Engineer: The target is a DUF971 domain-containing protein from Pseudomonas: MLASTSCTPLKVLTPRLADRLRVFNQCARTLQQMGVRLLRIEPMENSLTIEPAAGFKIVGTQPVTGYQRHPSAGSTRYVVQFQGVTLEWREPISATRPEDWAHSTVH

The starting nanobody, numbered sequentially, is: QVQLQESGGGLVQPGGSLRLSCAASGFTFSDNDMYWVRQAPEKGLEWVSVISADTGFTYYADSVKGRFTVSRDNAKNTLYLQMNSLKPEDAAQYYCAKLRGKDSESGGLVRGQGTQVTVSS

The predicted pose of the binder on its target:
């Protein structure tokens, strides 16, 4: 009564999953051609994590949809749809905001 | 209705400085990330800078980093771009912009008519 091998590989690959992965890989290549560094690559979640400057550049110059901001203590997570793929980035705490630092209640 | 009106452009020598302003109305300015983008005659639209709504973080294109400074005055509904050490390649029509809608699921930027920056001797 034991798992014979540690991890069971995912082997169900439908034509729809294959098409989604193709779209995902094409988006990743497009980003790399634009000079965007991919910090985390999550094909099963249809998600790519990128640097904040790259994310804001894409929003400012490219067709995107589904823009969302999710603030939390000490950071803000951004999410957008680009070429059928979820792009996300996280805005960290920065020294570039000294006037708001003293009374910020976000941790 | 959203209105964005850029001003402060003009003719300046290389190495000179200009300060652009953008007067905003028709939306809650403090709730919006605010963008500067530019367009030169032979080029498409180029992102220049953004200042975050929530935290006030600033981000810049590599080509302007260290020379340009974005800031905002939420009490005056005004966005600024201080441009120092201007180069001929900075010559462009400059636009301030925001995402359409407060939470912006639609994408796309709303921008003003722009202000022209010309750099020549």
């Amino acid at each position: 009564m034991l798992a014979s091998t540690s991890c069971t590989p995912l082997k169900v690959l439908t034509p729809r999953l294959a098409d989604r992965l193709r779209v995902f890989n094409q988006c990743a290549r497009t980003l790399q051609q634009m000079g965007v560094r991919l910090l985390r690559i999550e094909p099963m979640e249809n998600s790519l994590t990128i640097e904040p400057a790259a994310g804001f550049k894409i929003v400012g110059t490219q067709p995107v949809t589904g823009y969302q901001r999710h603030p939390s203590a000490g950071s803000t997570r951004y999410v957008v749809q680009f070429q059928g793929v979820t792009l996300e980035w996280r805005e960290p705490i920065s020294a570039t905001r000294p006037e708001d630092w003293a009374h910020s209640t976000v941790h | 209705q959203v209105q964005l009106q850029e001003s402060g452009g003009g003719l300046v020598q290389p190495g000179g400085s200009l300060r652009l302003s953008c007067a905003a109305s028709g939306f809650t300015f403090s709730d919006n990330d605010m963008y500067w983008v530019r367009q030169a005659p032979e080029k498409g639209l180029e992102w220049v800078s953004v200042i975050s709504a929530d935290t006030g973080f600033t981000y810049y294109a590599d080509s302007v980093k260290g020379r340009f400074t974005v800031s905002r005055d939420n009490a005056k509904n005004t966005l600024y771009l201080q441009m120092n050490s201007l180069k001929p390649e900075d010559a462009a029509q400059y636009y301030c912009a925001k995402l359409r809608g407060k939470d912006s699921e639609s994408g796309g930027l709303v921008r003003g008519q722009g202000t022209q920056v010309t750099v020549s001797s």

Analyst: All structures and binding outcomes here are predictions, not measurements.

Engineer: What does Ser106Ile do in the binder's CDR3?

Analyst: The serine only grazes target Val64 and Thr65. Predicted affinity is about the same, so the parent stays. Isoleucine finds no lasting partner, and although the pose shifts and hydrogen bonds form elsewhere, they bring no net benefit.

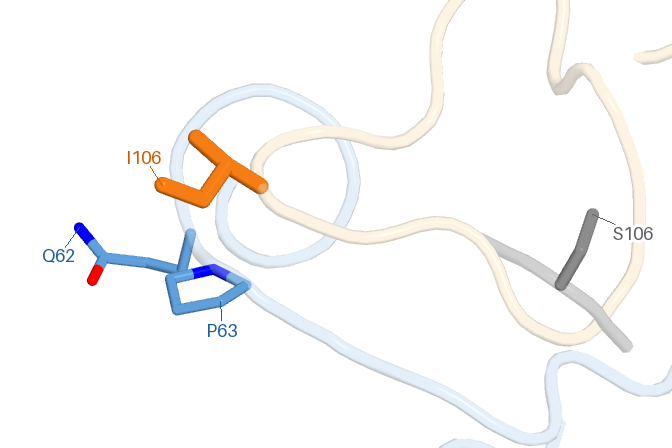
Ser106Ile near target Gln62 and Pro63, with the old side chain gray, the new one orange and target residues blue. The close-ups each come from a single predicted structure, whose polar contacts are dashed; some don't hold up in repeat predictions, and the text doesn't count them.

Engineer: And Phe57Trp, in CDR2?

Analyst: Phenylalanine lies along target Glu91 through Ser94. The mutant ranks level with the parent and is set aside. Tryptophan contacts target Glu91, Pro92 and Ala95 and hydrogen-bonds to the Pro92 backbone, apparently an even trade.

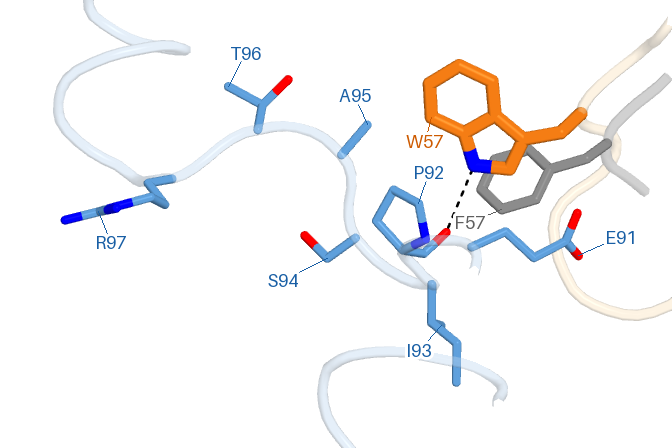
Phe57Trp beside target Glu91 through Arg97.

Engineer: What about nearby Tyr59His?

Analyst: Tyrosine rests against target Pro52, Ala53, Phe56 and Glu91, and hydrogen-bonds to that glutamate. Histidine is predicted to bind worse. No reliable pose emerges, but its smaller, more polar ring probably covers this largely nonpolar patch poorly.

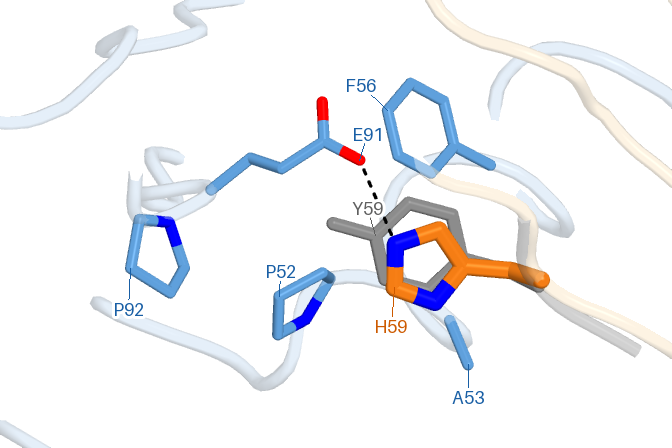
Tyr59His with target Pro52, Ala53, Phe56 and Glu91.

Engineer: How does Ala53Gln fare in the binder's CDR2?

Analyst: Alanine scarcely reaches target Arg69. Predicted affinity is higher, and this mutant becomes the parent. In a shifted pose, glutamine lies against Arg69 and hydrogen-bonds to it, suggesting that extra reach and a polar tip suit the arginine.

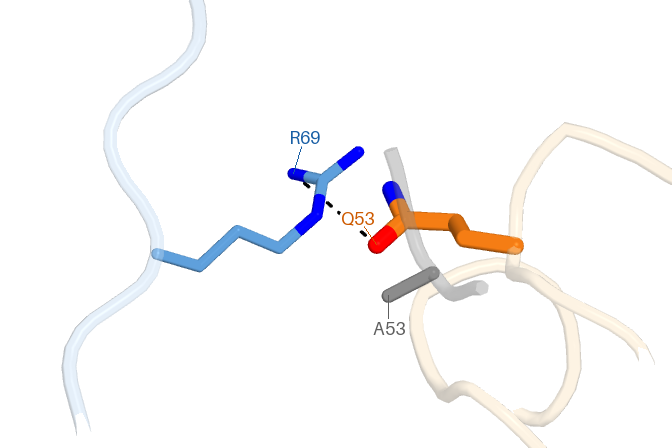
Ala53Gln beside target Arg69.

Engineer: And Ser52Asn, next door?

Analyst: In this parent, serine just brushes target Glu91. The mutant ranks far worse. Asparagine gains a hydrogen bond to Glu91 as the pose shifts, so the contacts don't explain the drop.

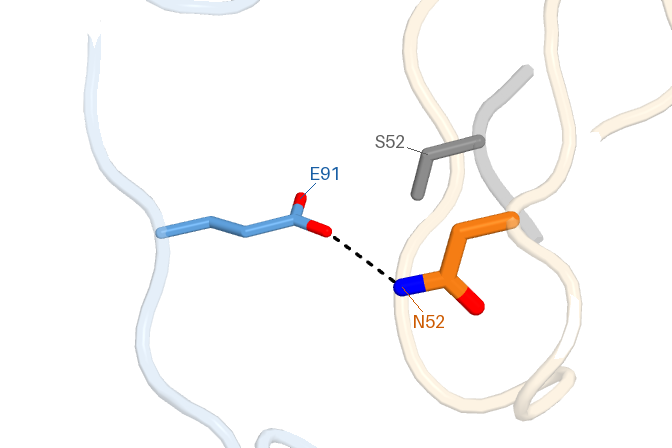
Ser52Asn beside target Glu91.

Engineer: What happens with Leu99Pro in CDR3?

Analyst: Leucine touches target Val59 and Tyr67. The mutation is expected to help and joins Ala53Gln in the parent. Proline keeps only Tyr67, but the pose adjusts, and binder Asp33 gains a salt bridge to target Arg69, plus a hydrogen bond and packing with target Tyr78. Proline's constrained backbone may hold the loop in a shape that permits this.

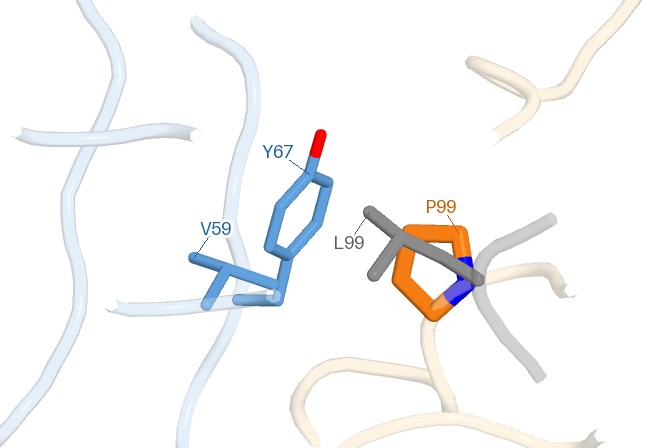
Leu99Pro with target Val59 and Tyr67.

Engineer: What about the adjacent Arg100Ile?

Analyst: Arginine makes only glancing contact with target Tyr67. Predicted affinity is far lower, and the binder can't be placed with confidence. So faint a contact doesn't account for that; perhaps arginine supports the loop's shape or supplies useful charge.

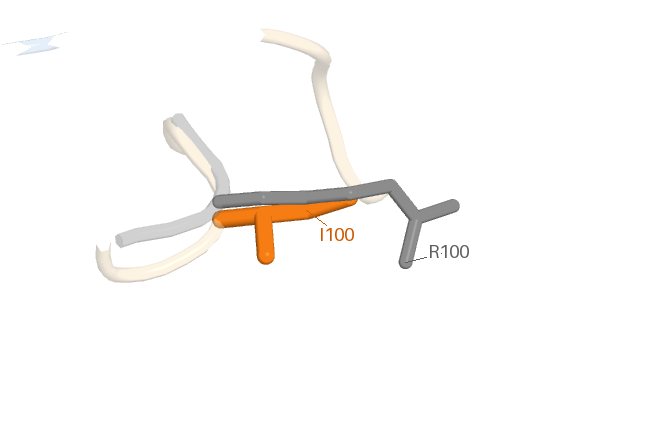
Arg100Ile, with no target residue close enough to draw.

Engineer: And Asp33Leu, in CDR1?

Analyst: Aspartate pairs with target Arg69, hydrogen-bonds to target Tyr67 and Tyr78, and nestles against the latter. Leucine ranks far worse, with no dependable pose. Though similar in size, it offers neither charge nor side-chain hydrogen bonds, which this polar cluster probably requires.

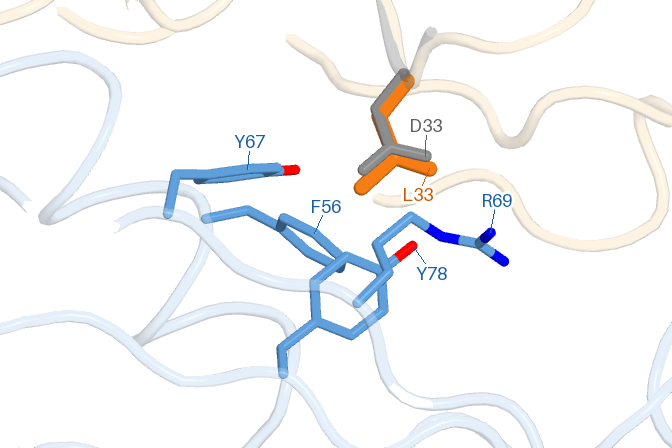
Asp33Leu among target Phe56, Tyr67, Arg69 and Tyr78.

Engineer: What does Gly56Gln do in the binder's CDR2?

Analyst: Glycine has no persistent target contact. The mutant is predicted to bind better and becomes the parent. Glutamine has no steady partner either, so the effect seems indirect, perhaps through loop shape. Binder Tyr35 now packs against target Tyr67, and binder Phe57 leaves target Pro92 for Phe56 and Tyr78. Binder Gln53 loses its hydrogen bond to target Arg69, so that bond appears dispensable.

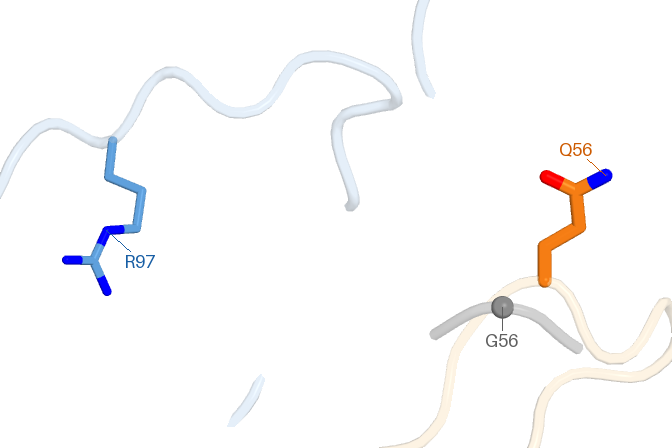
Gly56Gln near target Arg97.

Engineer: How about Tyr35Ile in CDR1?

Analyst: Tyrosine spans target Phe56, Val59, Gly60 and Tyr67, hydrogen-bonding to the last. The mutation is expected to hurt badly. Isoleucine merely skims Val59, and binder Asp54 loses its salt bridge to target Arg69. A short, branched side chain probably can't bridge the target's helix and neighboring loop.

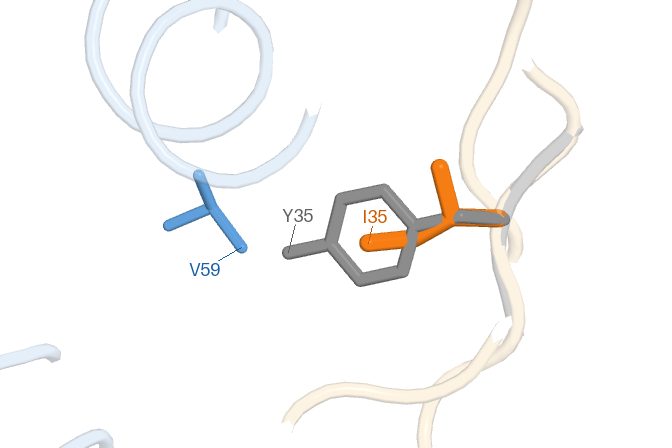
Tyr35Ile beside target Val59.

Engineer: And Gly108Ile in CDR3?

Analyst: Glycine shares a backbone hydrogen bond with target Val64. The mutant ranks far worse. It docks differently, with the isoleucine backbone bonding to target Leu13 instead. The original close approach may leave no room for a bulky side chain.

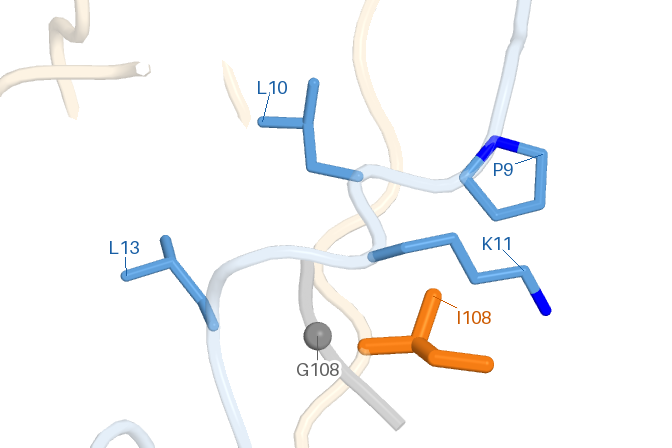
Gly108Ile with target Pro9, Leu10, Lys11 and Leu13.

Engineer: What does Phe57Leu do in CDR2?

Analyst: The ring now sits against target Phe56, Tyr78 and Glu91. Predicted affinity is essentially unchanged, and the parent keeps phenylalanine. Leucine retains the Phe56 and Glu91 contacts. Together with tryptophan earlier, this suggests that hydrophobic bulk matters more here than exact shape.

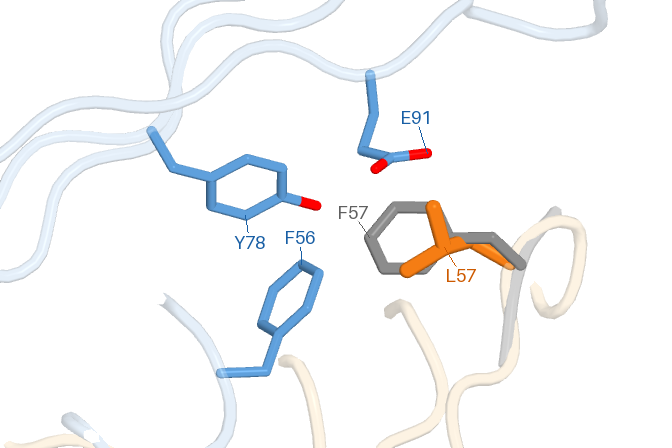
Phe57Leu with target Phe56, Tyr78 and Glu91.

Engineer: How does Asp33Ile compare with the parent?

Analyst: This CDR1 aspartate still links target Tyr67, Arg69 and Tyr78. Isoleucine is predicted to bind far worse, and its placement is uncertain. As with leucine, losing the carboxylate is the likely cause.

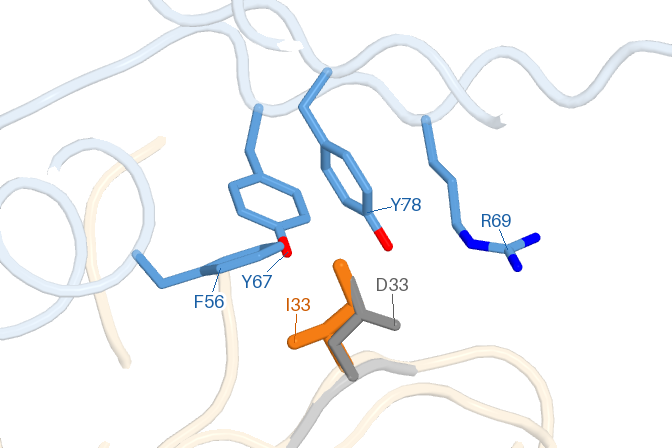
Asp33Ile among target Phe56, Tyr67, Arg69 and Tyr78.

Engineer: And Tyr59Val in CDR2?

Analyst: Tyrosine still covers target Pro52, Ala53 and Phe56 and bonds to Glu91. With valine, predicted affinity is much lower, and no trustworthy pose appears. Like histidine, it probably can't both cover the patch and reach the glutamate, and it lacks even a ring.

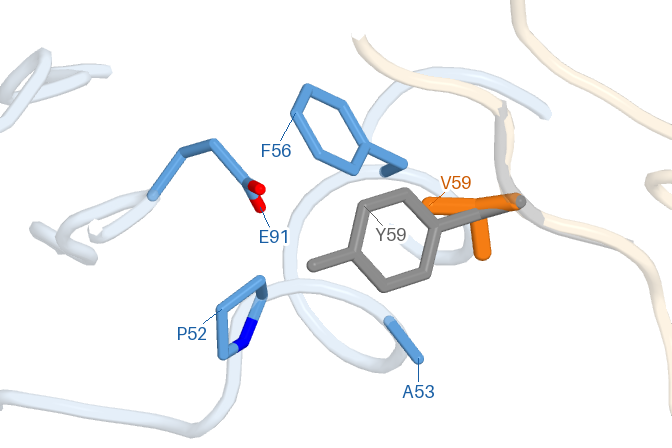
Tyr59Val with target Pro52, Ala53, Phe56 and Glu91.

Engineer: What about Pro99Ile in CDR3?

Analyst: Proline leans on target Tyr67. The mutant ranks far worse. Isoleucine touches both target Val59 and Tyr67, but binder Asp33, Tyr35 and Lys102 lose their packing against target Tyr78, Tyr67 and Gln68, respectively. The local gain seems to cost the surrounding fit.

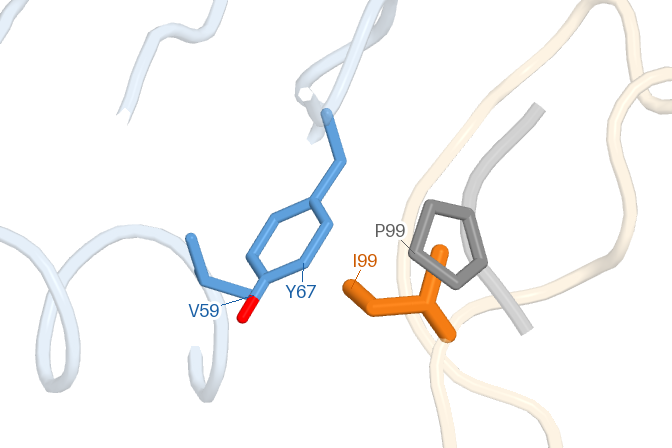
Pro99Ile with target Val59 and Tyr67.

Engineer: And Pro99Val?

Analyst: Replacing that same proline against target Tyr67 is expected to hurt. Valine keeps the contact, but binder Tyr35 and Lys102 again lose packing, and binder Leu109 leaves target Val59. Proline outranks leucine, isoleucine and valine, which points to backbone geometry rather than hydrophobic surface.

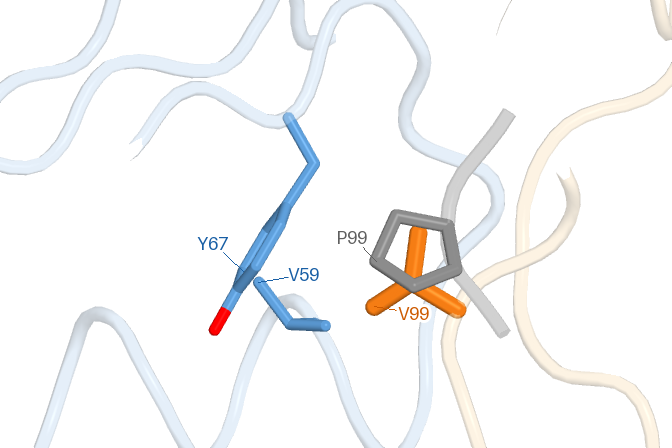
Pro99Val with target Val59 and Tyr67.

Engineer: Which design ranks best overall?

Analyst: Ala53Gln+Gly56Gln+Leu99Pro, which is predicted to bind far better than the start: QVQLQESGGGLVQPGGSLRLSCAASGFTFSDNDMYWVRQAPEKGLEWVSVISQDTQFTYYADSVKGRFTVSRDNAKNTLYLQMNSLKPEDAAQYYCAKPRGKDSESGGLVRGQGTQVTVSS

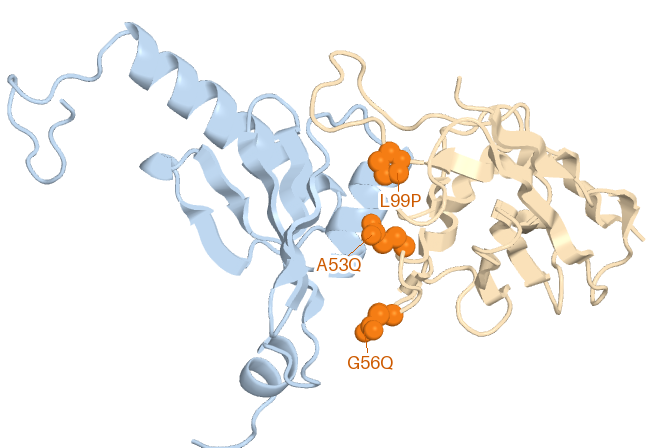
The final complex, with the target pale blue, the binder pale orange and the Ala53Gln+Gly56Gln+Leu99Pro side chains as orange spheres.

Engineer: So what does this target want from a binder?

Analyst: The predictions favor aromatic cover for the target's helix around Phe56, from binder Tyr35 and Tyr59, which also hydrogen-bond to target Tyr67 and Glu91, respectively. Binder Val37, Trp47, Val50 and Leu109 add nonpolar packing, though no mutant tests them. Around target Arg69 they favor polar partners: binder Asp33, accompanied by Asp54 and Gln53.

Elsewhere in the binder, they prefer proline at 99 and glutamine at 56, probably for loop shape, and tolerate different large hydrophobic residues at 57. They disfavor hydrophobic replacements for Asp33, smaller residues at either tyrosine, and bulk at Gly108. They also favor keeping Ser52 and Arg100, where little direct contact doesn't mean freedom to mutate.